An arginine in a hydrophobic neighbourhood marked this site on GldH, a gliding motility lipoprotein from Flavobacteriales. Such a residue offers a binder both a charged tip to pair with and a long aliphatic stem to lean against. The binder was a nanobody, numbered here sequentially along its chain. All structures and binding effects below came from computation, and none was measured.

Target sequence: MVQKNIENSLFLILLACALTLTSCDRSRVFESYREVGSAGWHMDSVMTFHWEPSGEHFRYDGFMALRVNAEYSYQNLYVFVDQKYPNGEGRRDTVNYRLAAPSGALLGKGAGAVKEFRLPIFIGGELPGDGEYSISLTHGMRDTQLVGIEDVGFRLALTSGDS

Starting nanobody: QVQLVESGGGLVQPGGSLRLSCVASGFTLSDYLMNWFRQAPGKEREFVAGVFGIQGITYYADSVKGRFTVSRDDAKNTVYLQMNSLKPEDTGVYYCKRLDLYSDDDLWGQGTQVTVSS

The two are predicted to dock like this:
Amino acid sequence: MVQKNIENSLFLILLACALTLTSCDRSRVFESYREVGSAGWHMDSVMTFHWEPSGEHFRYDGFMALRVNAEYSYQNLYVFVDQKYPNGEGRRDTVNYRLAAPSGALLGKGAGAVKEFRLPIFIGGELPGDGEYSISLTHGMRDTQLVGIEDVGFRLALTSGDS
Amino acid sequence: QVQLVESGGGLVQPGGSLRLSCVASGFTLSDYLMNWFRQAPGKEREFVAGVFGIQGITYYADSVKGRFTVSRDDAKNTVYLQMNSLKPEDTGVYYCKRLDLYSDDDLWGQGTQVTVSS
């Protein structure tokens, strides 16, 4: 009885650990951040991310990932988005994201002074072919040094079509 | 209670138009990425169009760009899909989806049938 209770408890603990590991972000293909220094995000500073898809072609969602602190003084953020495909082709988009409510409160998620954002760049995109992809993010605000951005990142996730 | 309810589907001839509605309950649309998906018989669900954030940034699949328009009425908590120049290949069940950007739990509606046939 005591031996069997110990074995059952150990099994339940191992199962709980396994369940927590399997409940992690399953749709994530890529996620990486670049730290912005205390001087701010310089207008000429390009945040570039590279990845190579492996396996079958799927549809993907691409997000700019940001960590923003209370020093950020705007309600919005203009971003230049440059994408490069393995075939050497690319595209450039300008996107205007709202980061704060009219009250001035930052919208993102977080309990502390830093808010996290996942801002959609493309949704349901099919990656054209094998090889290295890249995305480059540059701010389009009028500031030379954009204060209040702590990290700039890119997240790529599988588009979920089933539930 | 949190839910999405689609309506506006039907039978239409090629070249025709339909407007789908997705009424949301229990949450504010502008806080989320709201997507339309469609599923043809025997196929996987595919992305059609989406709208995100307070400013209403929109996204389209290449197959519908220029023909479909997604929009949102925040006062009615409703997402619309205006479908113009419909083709037989647009036939399928159209689903409204709320994407939770910070968890793996998505919310789907029940779907509305769109049939494009002569």
């Amino acid at each position: 009885m005591v031996q069997k209770n110990i074995e059952n408890s150990l099994f339940l603990i191992l199962l709980a650990c396994a369940l927590t590991l399997t409940s992690c972000d399953r749709s994530r293909v890529f996620e990486s951040y670049r730290e912005v220094g205390s001087a701010g995000w310089h207008m000429d500073s390009v945040m570039t991310f590279h990845w190579e898809p492996s396996g079958e072609h799927f549809r993907y969602d691409g997000f700019m990932a940001l960590r923003v602190n209370a020093e950020y003084s705007y309600q919005n953020l203009y971003v230049f988005v440059d994408q490069k495909y393995p075939n050497g082709e690319g595209r450039r988009d300008t996107v205007n994201y709202r980061l704060a409510a009219p009250s001035g409160a930052l919208l993102g998620k977080g309990a502390g002074a830093v808010k996290e954002f996942r801002l959609p760049i493309f949704i349901g995109g099919e990656l054209p072919g094998d090889g290295e992809y890249s995305i480059s993010l540059t701010h389009g605000m009028r500031d030379t040094q954009l204060v209040g951005i702590e990290d700039v990142g890119f997240r790529l996730a599988l588009t979920s079509g089933d539930s | 209670q949190v839910q999405l309810v689609e309506s506006g589907g039907g039978l239409v001839q090629p070249g025709g138009s339909l407007r789908l509605s997705c009424v949301a309950s229990g949450f504010t649309l502008s806080d989320y990425l709201m997507n339309w998906f469609r599923q043809a018989p025997g196929k996987e669900r595919e992305f059609v169009a989406g709208v995100f954030g307070i400013q209403g940034i929109t996204y389209y699949a290449d197959s519908v760009k220029g023909r479909f328009t997604v929009s949102r009425d925040d006062a009615k908590n409703t997402v619309y899909l205006q479908m113009n120049s419909l083709k037989p290949e647009d036939t399928g069940v159209y689903y409204c989806k709320r994407l939770d950007l910070y968890s793996d739990d998505d919310l789907w509606g029940q779907g509305t049938q769109v049939t494009v046939s002569s």

The arginine was the target's Arg118, on a strand that continued through Leu119, Pro120, Ile121, Phe122 and Ile123. In the starting model, the binder's CDR3 lay against Arg118, CDR2 followed the hydrophobic stretch towards the target's Tyr97 and Arg98, and framework residues met the target's C-terminal tail. Each candidate was built from, and compared with, the best design so far, called the parent.

## Candidate 1: position 102

The binder bearing valine in place of Tyr102, in CDR3, was predicted to stick to the target less well than the parent. Tyrosine had rested against the target's Lys109 and Arg118 and hydrogen-bonded to the backbone of Glu116 and Arg118. Valine kept only Lys109, and was probably too short to reach the strand.

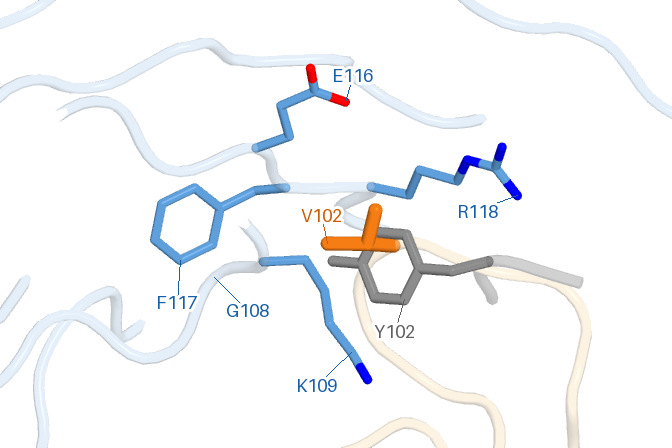
Valine in place of Tyr102 near the target's Lys109, Glu116 and Arg118, with the old side chain gray, the new one orange and target residues blue. Throughout, dashed lines are the polar contacts of just the one model drawn; the text counts only contacts that most of the models share.

## Candidate 2: position 59

With arginine in place of Tyr59, in CDR2, predicted affinity fell sharply. Tyrosine had covered the target's Pro120, Ile121 and Ile123 while hydrogen-bonding to the Pro120 backbone. The candidate could not be placed reliably on the target, perhaps because a flexible, charged chain suited this nonpolar patch poorly.

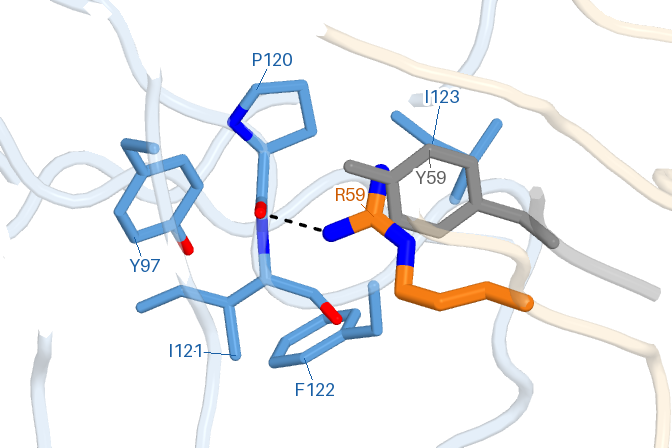
Arginine in place of Tyr59, with the target's Pro120, Ile121 and Ile123.

## Candidate 3: position 33

Threonine in place of Leu33, in CDR1, shifted modelled binding very unfavorably. Leucine had touched the target's Ile123, whereas the smaller, more polar threonine met Pro120 and the whole binder moved. Its Asp31 gained a salt bridge to the target's Arg98, but contacts with the target's Leu107, Leu119 and Thr159 disappeared. Leucine seemed to help seat the binder.

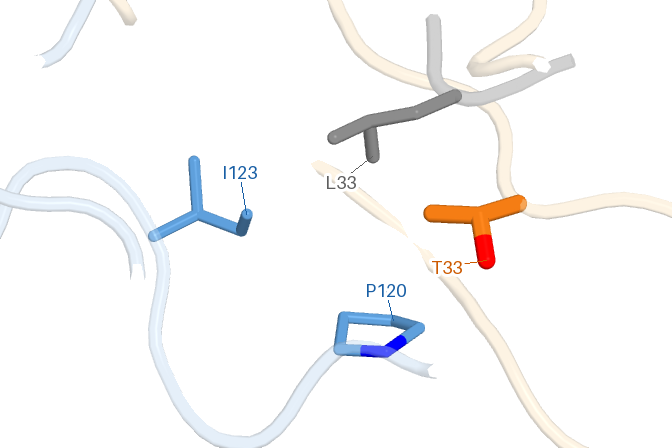
Threonine in place of Leu33, beside the target's Pro120 and Ile123.

## Candidate 4: positions 101 and 104

Bearing phenylalanine in place of Leu101 and threonine in place of Asp104, both in CDR3, the binder was expected to bind far less strongly. Leucine had nestled against the target's Phe63 and Arg118, with a backbone hydrogen bond to the latter. Phenylalanine lay instead on the target's Leu107 and Leu119, in a shifted pose. Threonine removed a possible repulsion from the target's Asp25 but found no lasting partner. The two effects could not be separated.

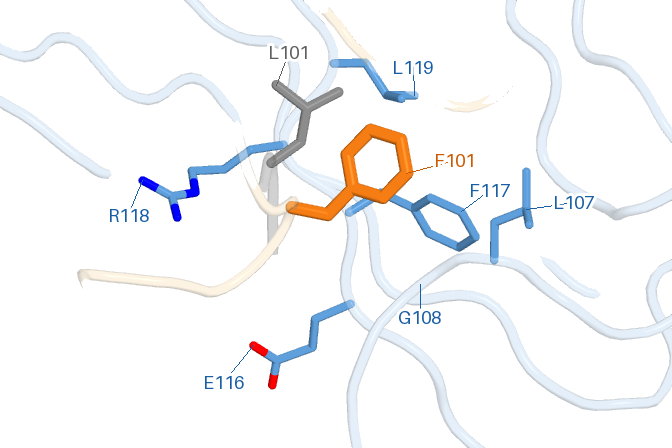
Phenylalanine in place of Leu101 near the target's Leu107, Arg118 and Leu119, with the old binder laid onto the new pose.

## Candidate 5: position 102

With isoleucine in place of Tyr102, the predicted complex stayed about as strong, and the parent was kept. Isoleucine lacked tyrosine's hydrogen bonds but, unlike valine, reached the target's Arg118 as well as Lys109. The binder's Leu101 also gained the target's Pro120. Nonpolar contact with both basic residues apparently sufficed without an aromatic ring.

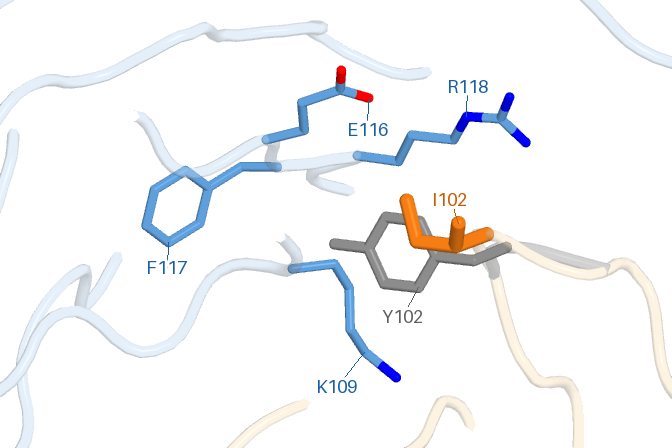
Isoleucine in place of Tyr102, with the target's Lys109 and Arg118.

## Candidate 6: positions 102 and 106

For methionine in place of Tyr102 together with glutamine in place of Asp106, both in CDR3, the takeaway was that predicted binding improved. Methionine gave up tyrosine's hydrogen bonds but lay along the target's Lys109, Glu116 and Arg118. Glutamine, like aspartate, only grazed the target's Ser160, and now brushed Asp162 too. Elsewhere, the binder's Asp100 formed a salt bridge with the target's Lys109, and its Gln55 gained contact with the target's Tyr97 and a hydrogen bond to the Arg98 backbone. Both replacements were carried forward.

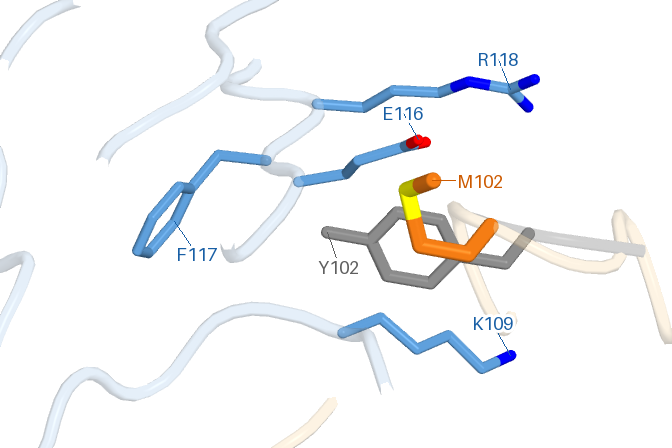
Methionine in place of Tyr102, with the target's Lys109, Glu116 and Arg118.

## Candidate 7: position 35

The binder with phenylalanine in place of Asn35, in CDR1, was predicted to hold the target more weakly than the parent. The ring pressed against the target's Ile123, which asparagine had hardly reached, but the binder's Gln55 lost its new contacts with the target's Tyr97 and Arg98. A local gain may have been paid for elsewhere.

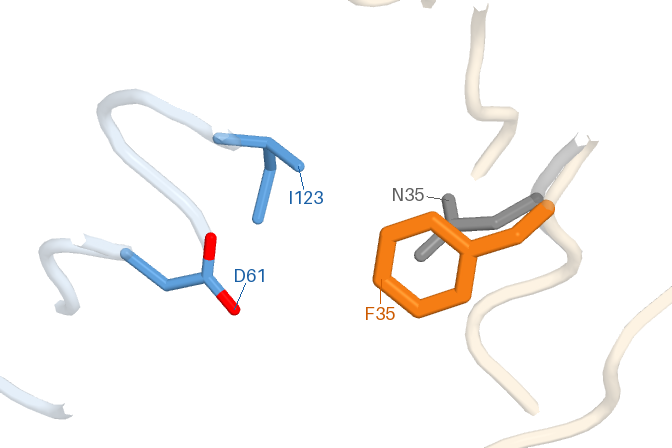
Phenylalanine in place of Asn35, near the target's Asp61 and Ile123.

## Candidate 8: position 52

With tyrosine in place of Phe52, in CDR2, computed affinity improved. Both rings rested on the target's Leu119 and Pro120, and the added hydroxyl had no evident partner, so the contacts did not explain the gain. This candidate became the parent.

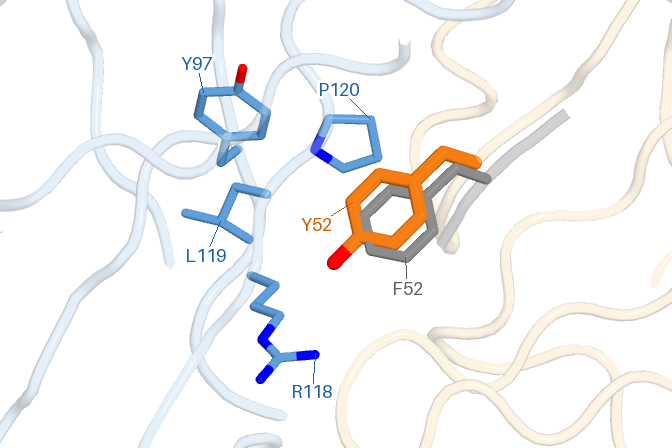
Tyrosine in place of Phe52, with the target's Leu119 and Pro120.

## Candidate 9: positions 57 and 106

Threonine in place of Ile57 in CDR2, combined with glycine in place of Gln106, moved predicted binding steeply downward. In the parent, isoleucine covered the target's Val95 and Tyr97, and glutamine by now hydrogen-bonded to the target's Ser160. Neither smaller residue held a contact. The binder's Tyr52 and Gln55 also let go of the target's Leu119 and Arg98, respectively. Either replacement could have been responsible.

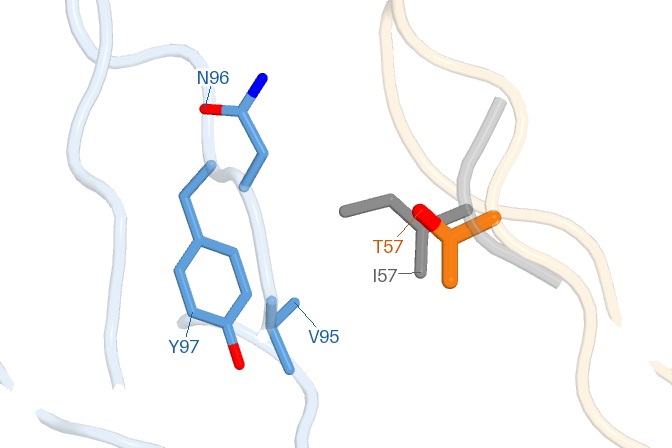
Threonine in place of Ile57, near the target's Val95, Asn96 and Tyr97.

## Candidate 10: positions 102 and 106

Carrying tyrosine in place of Met102 and aspartate in place of Gln106, the binder was expected to bind less strongly. These were the starting residues. Tyrosine kept methionine's contacts with the target's Lys109, Phe117 and Arg118 but not Glu116, and aspartate lost the bond to Ser160. The binder's Gln55 released the target's Arg98, and a salt bridge from its Asp104 to the target's Arg118 broke. The pair from candidate 6 thus still appeared useful alongside Tyr52.

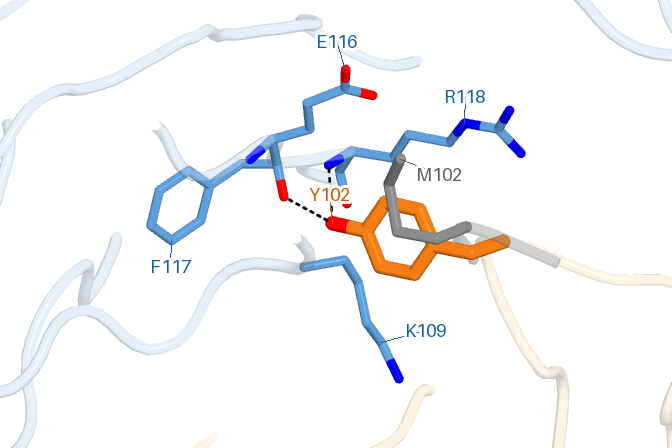
Tyrosine in place of Met102, with the target's Lys109, Glu116, Phe117 and Arg118.

## Candidate 11: positions 31 and 104

Owing to glutamate in place of Asp31 in CDR1 and leucine in place of Asp104, the modelled complex weakened greatly. Position 31 merely lost a glancing touch on the target's Leu107. Asp104, however, had been salt-bridged to the target's Arg118 and Arg155, which uncharged leucine only skimmed. The backbone bond from the binder's Met102 to Arg118 went too. Losing the acid was the likelier cause, though it was not tested alone.

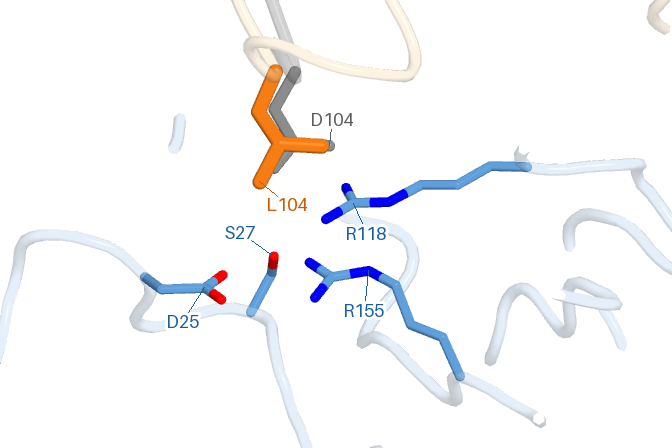
Leucine in place of Asp104, near the target's Arg118 and Arg155.

## Candidate 12: positions 52 and 101

The verdict on lysine in place of Tyr52 with methionine in place of Leu101 was that predicted binding deteriorated badly. Tyrosine had lain on the target's Leu119 and Pro120, and leucine on its Phe63, Arg118 and Pro120. No trustworthy pose emerged. Bringing a charge to this greasy surface was a plausible cause, but methionine may have contributed.

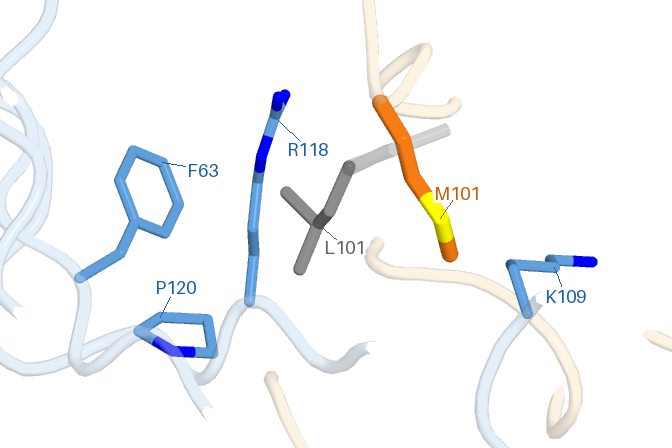
Methionine in place of Leu101 near the target's Phe63, Arg118 and Pro120, with the candidate laid onto the parent's pose.

## Candidate 13: position 59

The binder bearing isoleucine in place of Tyr59 was predicted to stick far less well than the parent. Isoleucine still touched the target's Pro120 and Ile123, but lost Ile121 and the hydrogen bond to the Pro120 backbone. The binder's Phe47, Lys97 and Leu101 also shed contacts. Together with candidate 2, this suggested that the position needed tyrosine's combination of broad ring and hydroxyl, beyond hydrophobicity alone.

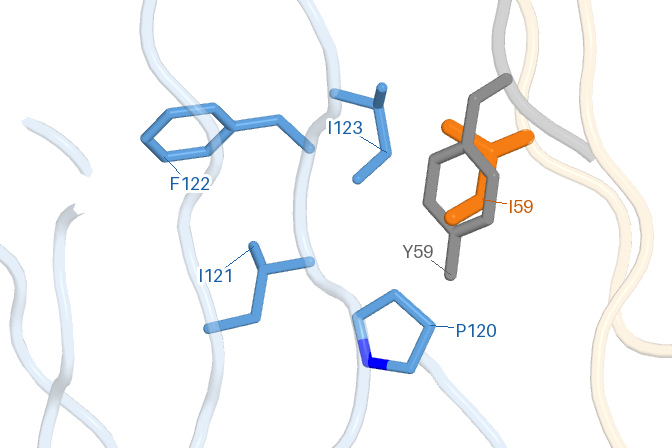
Isoleucine in place of Tyr59, with the target's Pro120, Ile121 and Ile123.

## Candidate 14: position 106

With aspartate in place of Gln106, computed affinity diminished. The hydrogen bond to the target's Ser160 gave way to a faint touch on Ser163, and the binder's Gln55 again lost the target's Arg98. A longer, neutral amide probably suited a tail containing the target's Asp162 better than a short acid did. This single change supported glutamine's contribution, leaving methionine's share in candidate 6 uncertain.

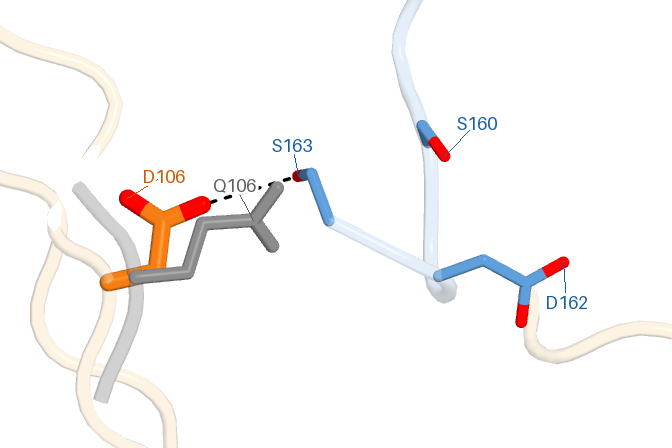
Aspartate in place of Gln106, near the target's Ser160, Asp162 and Ser163.

## Candidate 15: position 35

Tyrosine in place of Asn35 left predicted binding about where it was, so the parent remained. Like phenylalanine, it leaned on the target's Ile123, but its hydroxyl also allowed a hydrogen bond to the target's Asp61. The binder's Leu33 gained the target's Phe63 and Pro120, while its Met102 lost the backbone bond to the target's Arg118. Gains and losses seemed to cancel.

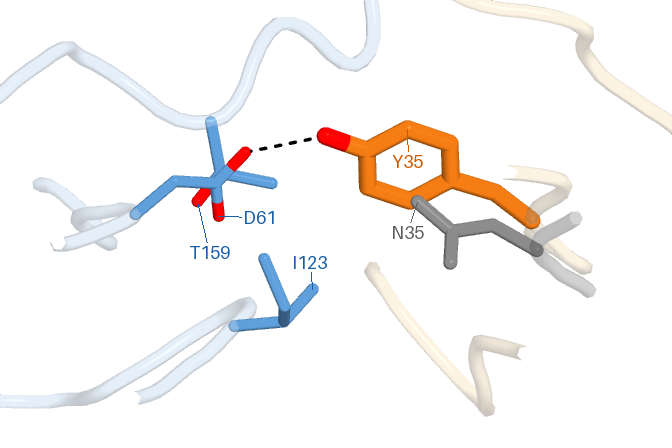
Tyrosine in place of Asn35, with the target's Asp61 and Ile123.

## Candidate 16: positions 33 and 59

Bearing proline in place of Leu33 and arginine in place of Tyr59, the binder was expected to bind much more weakly. Both original residues had touched the target's Ile123, and without them no dependable pose was found. Arginine alone had done similar damage in candidate 2, so proline's own effect remained unknown.

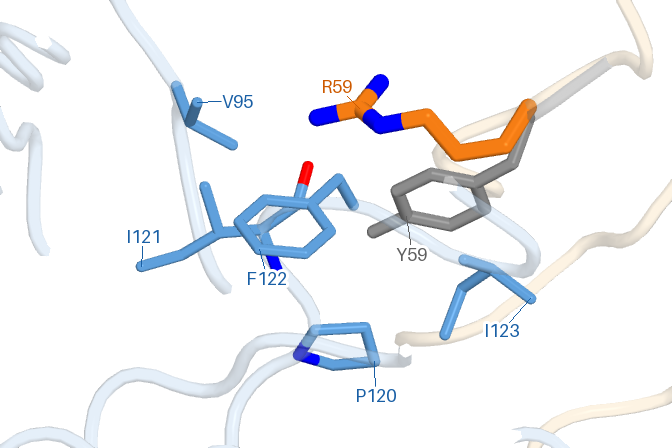
Arginine in place of Tyr59 near the target's Pro120, Ile121 and Ile123, with the candidate laid onto the parent's pose.

## Candidate 17: positions 55 and 102

With glutamate in place of Gln55 in CDR2 and proline in place of Met102, the predicted complex weakened. Glutamate formed a salt bridge with the target's Arg98, but surrendered glutamine's bond to that residue's backbone and its packing against Asn96 and Arg98. Proline, short and lacking a backbone NH, kept only the target's Lys109 and lost Glu116 through Arg118. That echoed valine, although neither replacement was isolated.

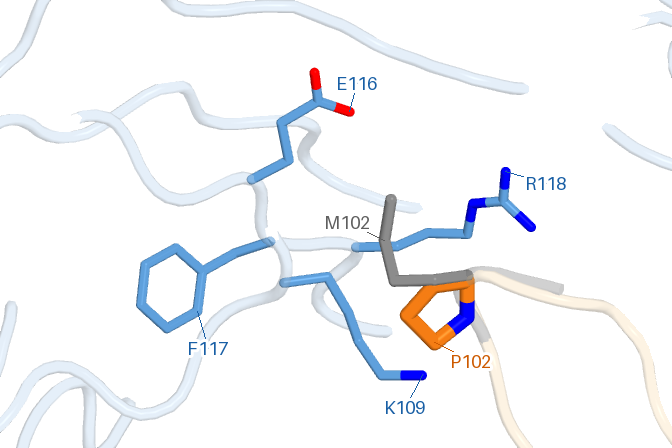
Proline in place of Met102, with the target's Lys109, Glu116, Phe117 and Arg118.

## What the target wanted

The best design was candidate 8, with tyrosine in place of Phe52, methionine in place of Tyr102 and glutamine in place of Asp106. It was predicted to bind far better than the starting nanobody, with a confidently modelled interface.

Final nanobody: QVQLVESGGGLVQPGGSLRLSCVASGFTLSDYLMNWFRQAPGKEREFVAGVYGIQGITYYADSVKGRFTVSRDDAKNTVYLQMNSLKPEDTGVYYCKRLDLMSDDQLWGQGTQVTVSS

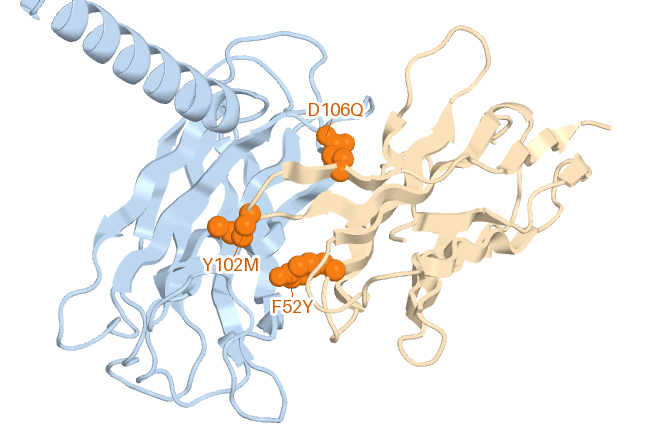
The whole final complex, with the target pale blue, the binder pale orange and the side chains that differ from the start as orange spheres.

Over the target's stretch from Leu119 to Ile123, the predictions favored tyrosines at binder positions 59 and 52 and leucine at 33. Around the target's Arg118, they favored a side chain at 102 that reached both it and Lys109. Leucine at 101 and an acid at 104, facing the target's Arg118 and Arg155, also looked valuable, on the evidence of paired replacements only.

At the edges, the models preferred glutamine to aspartate at binder position 106, beside the target's Ser160. More tentatively, they favored isoleucine at 57 against the target's Val95 and Tyr97, and glutamine at 55 against its Arg98. The untested framework residues Phe37, Arg45, Phe47 and Trp108 completed the binder's hold on the target's Ile123, Gly124 and tail.

The predictions argued against positive charges on the hydrophobic stretch, smaller side chains at 33 or 59, a very short one at 102, and aromatic bulk at 35, which at best broke even.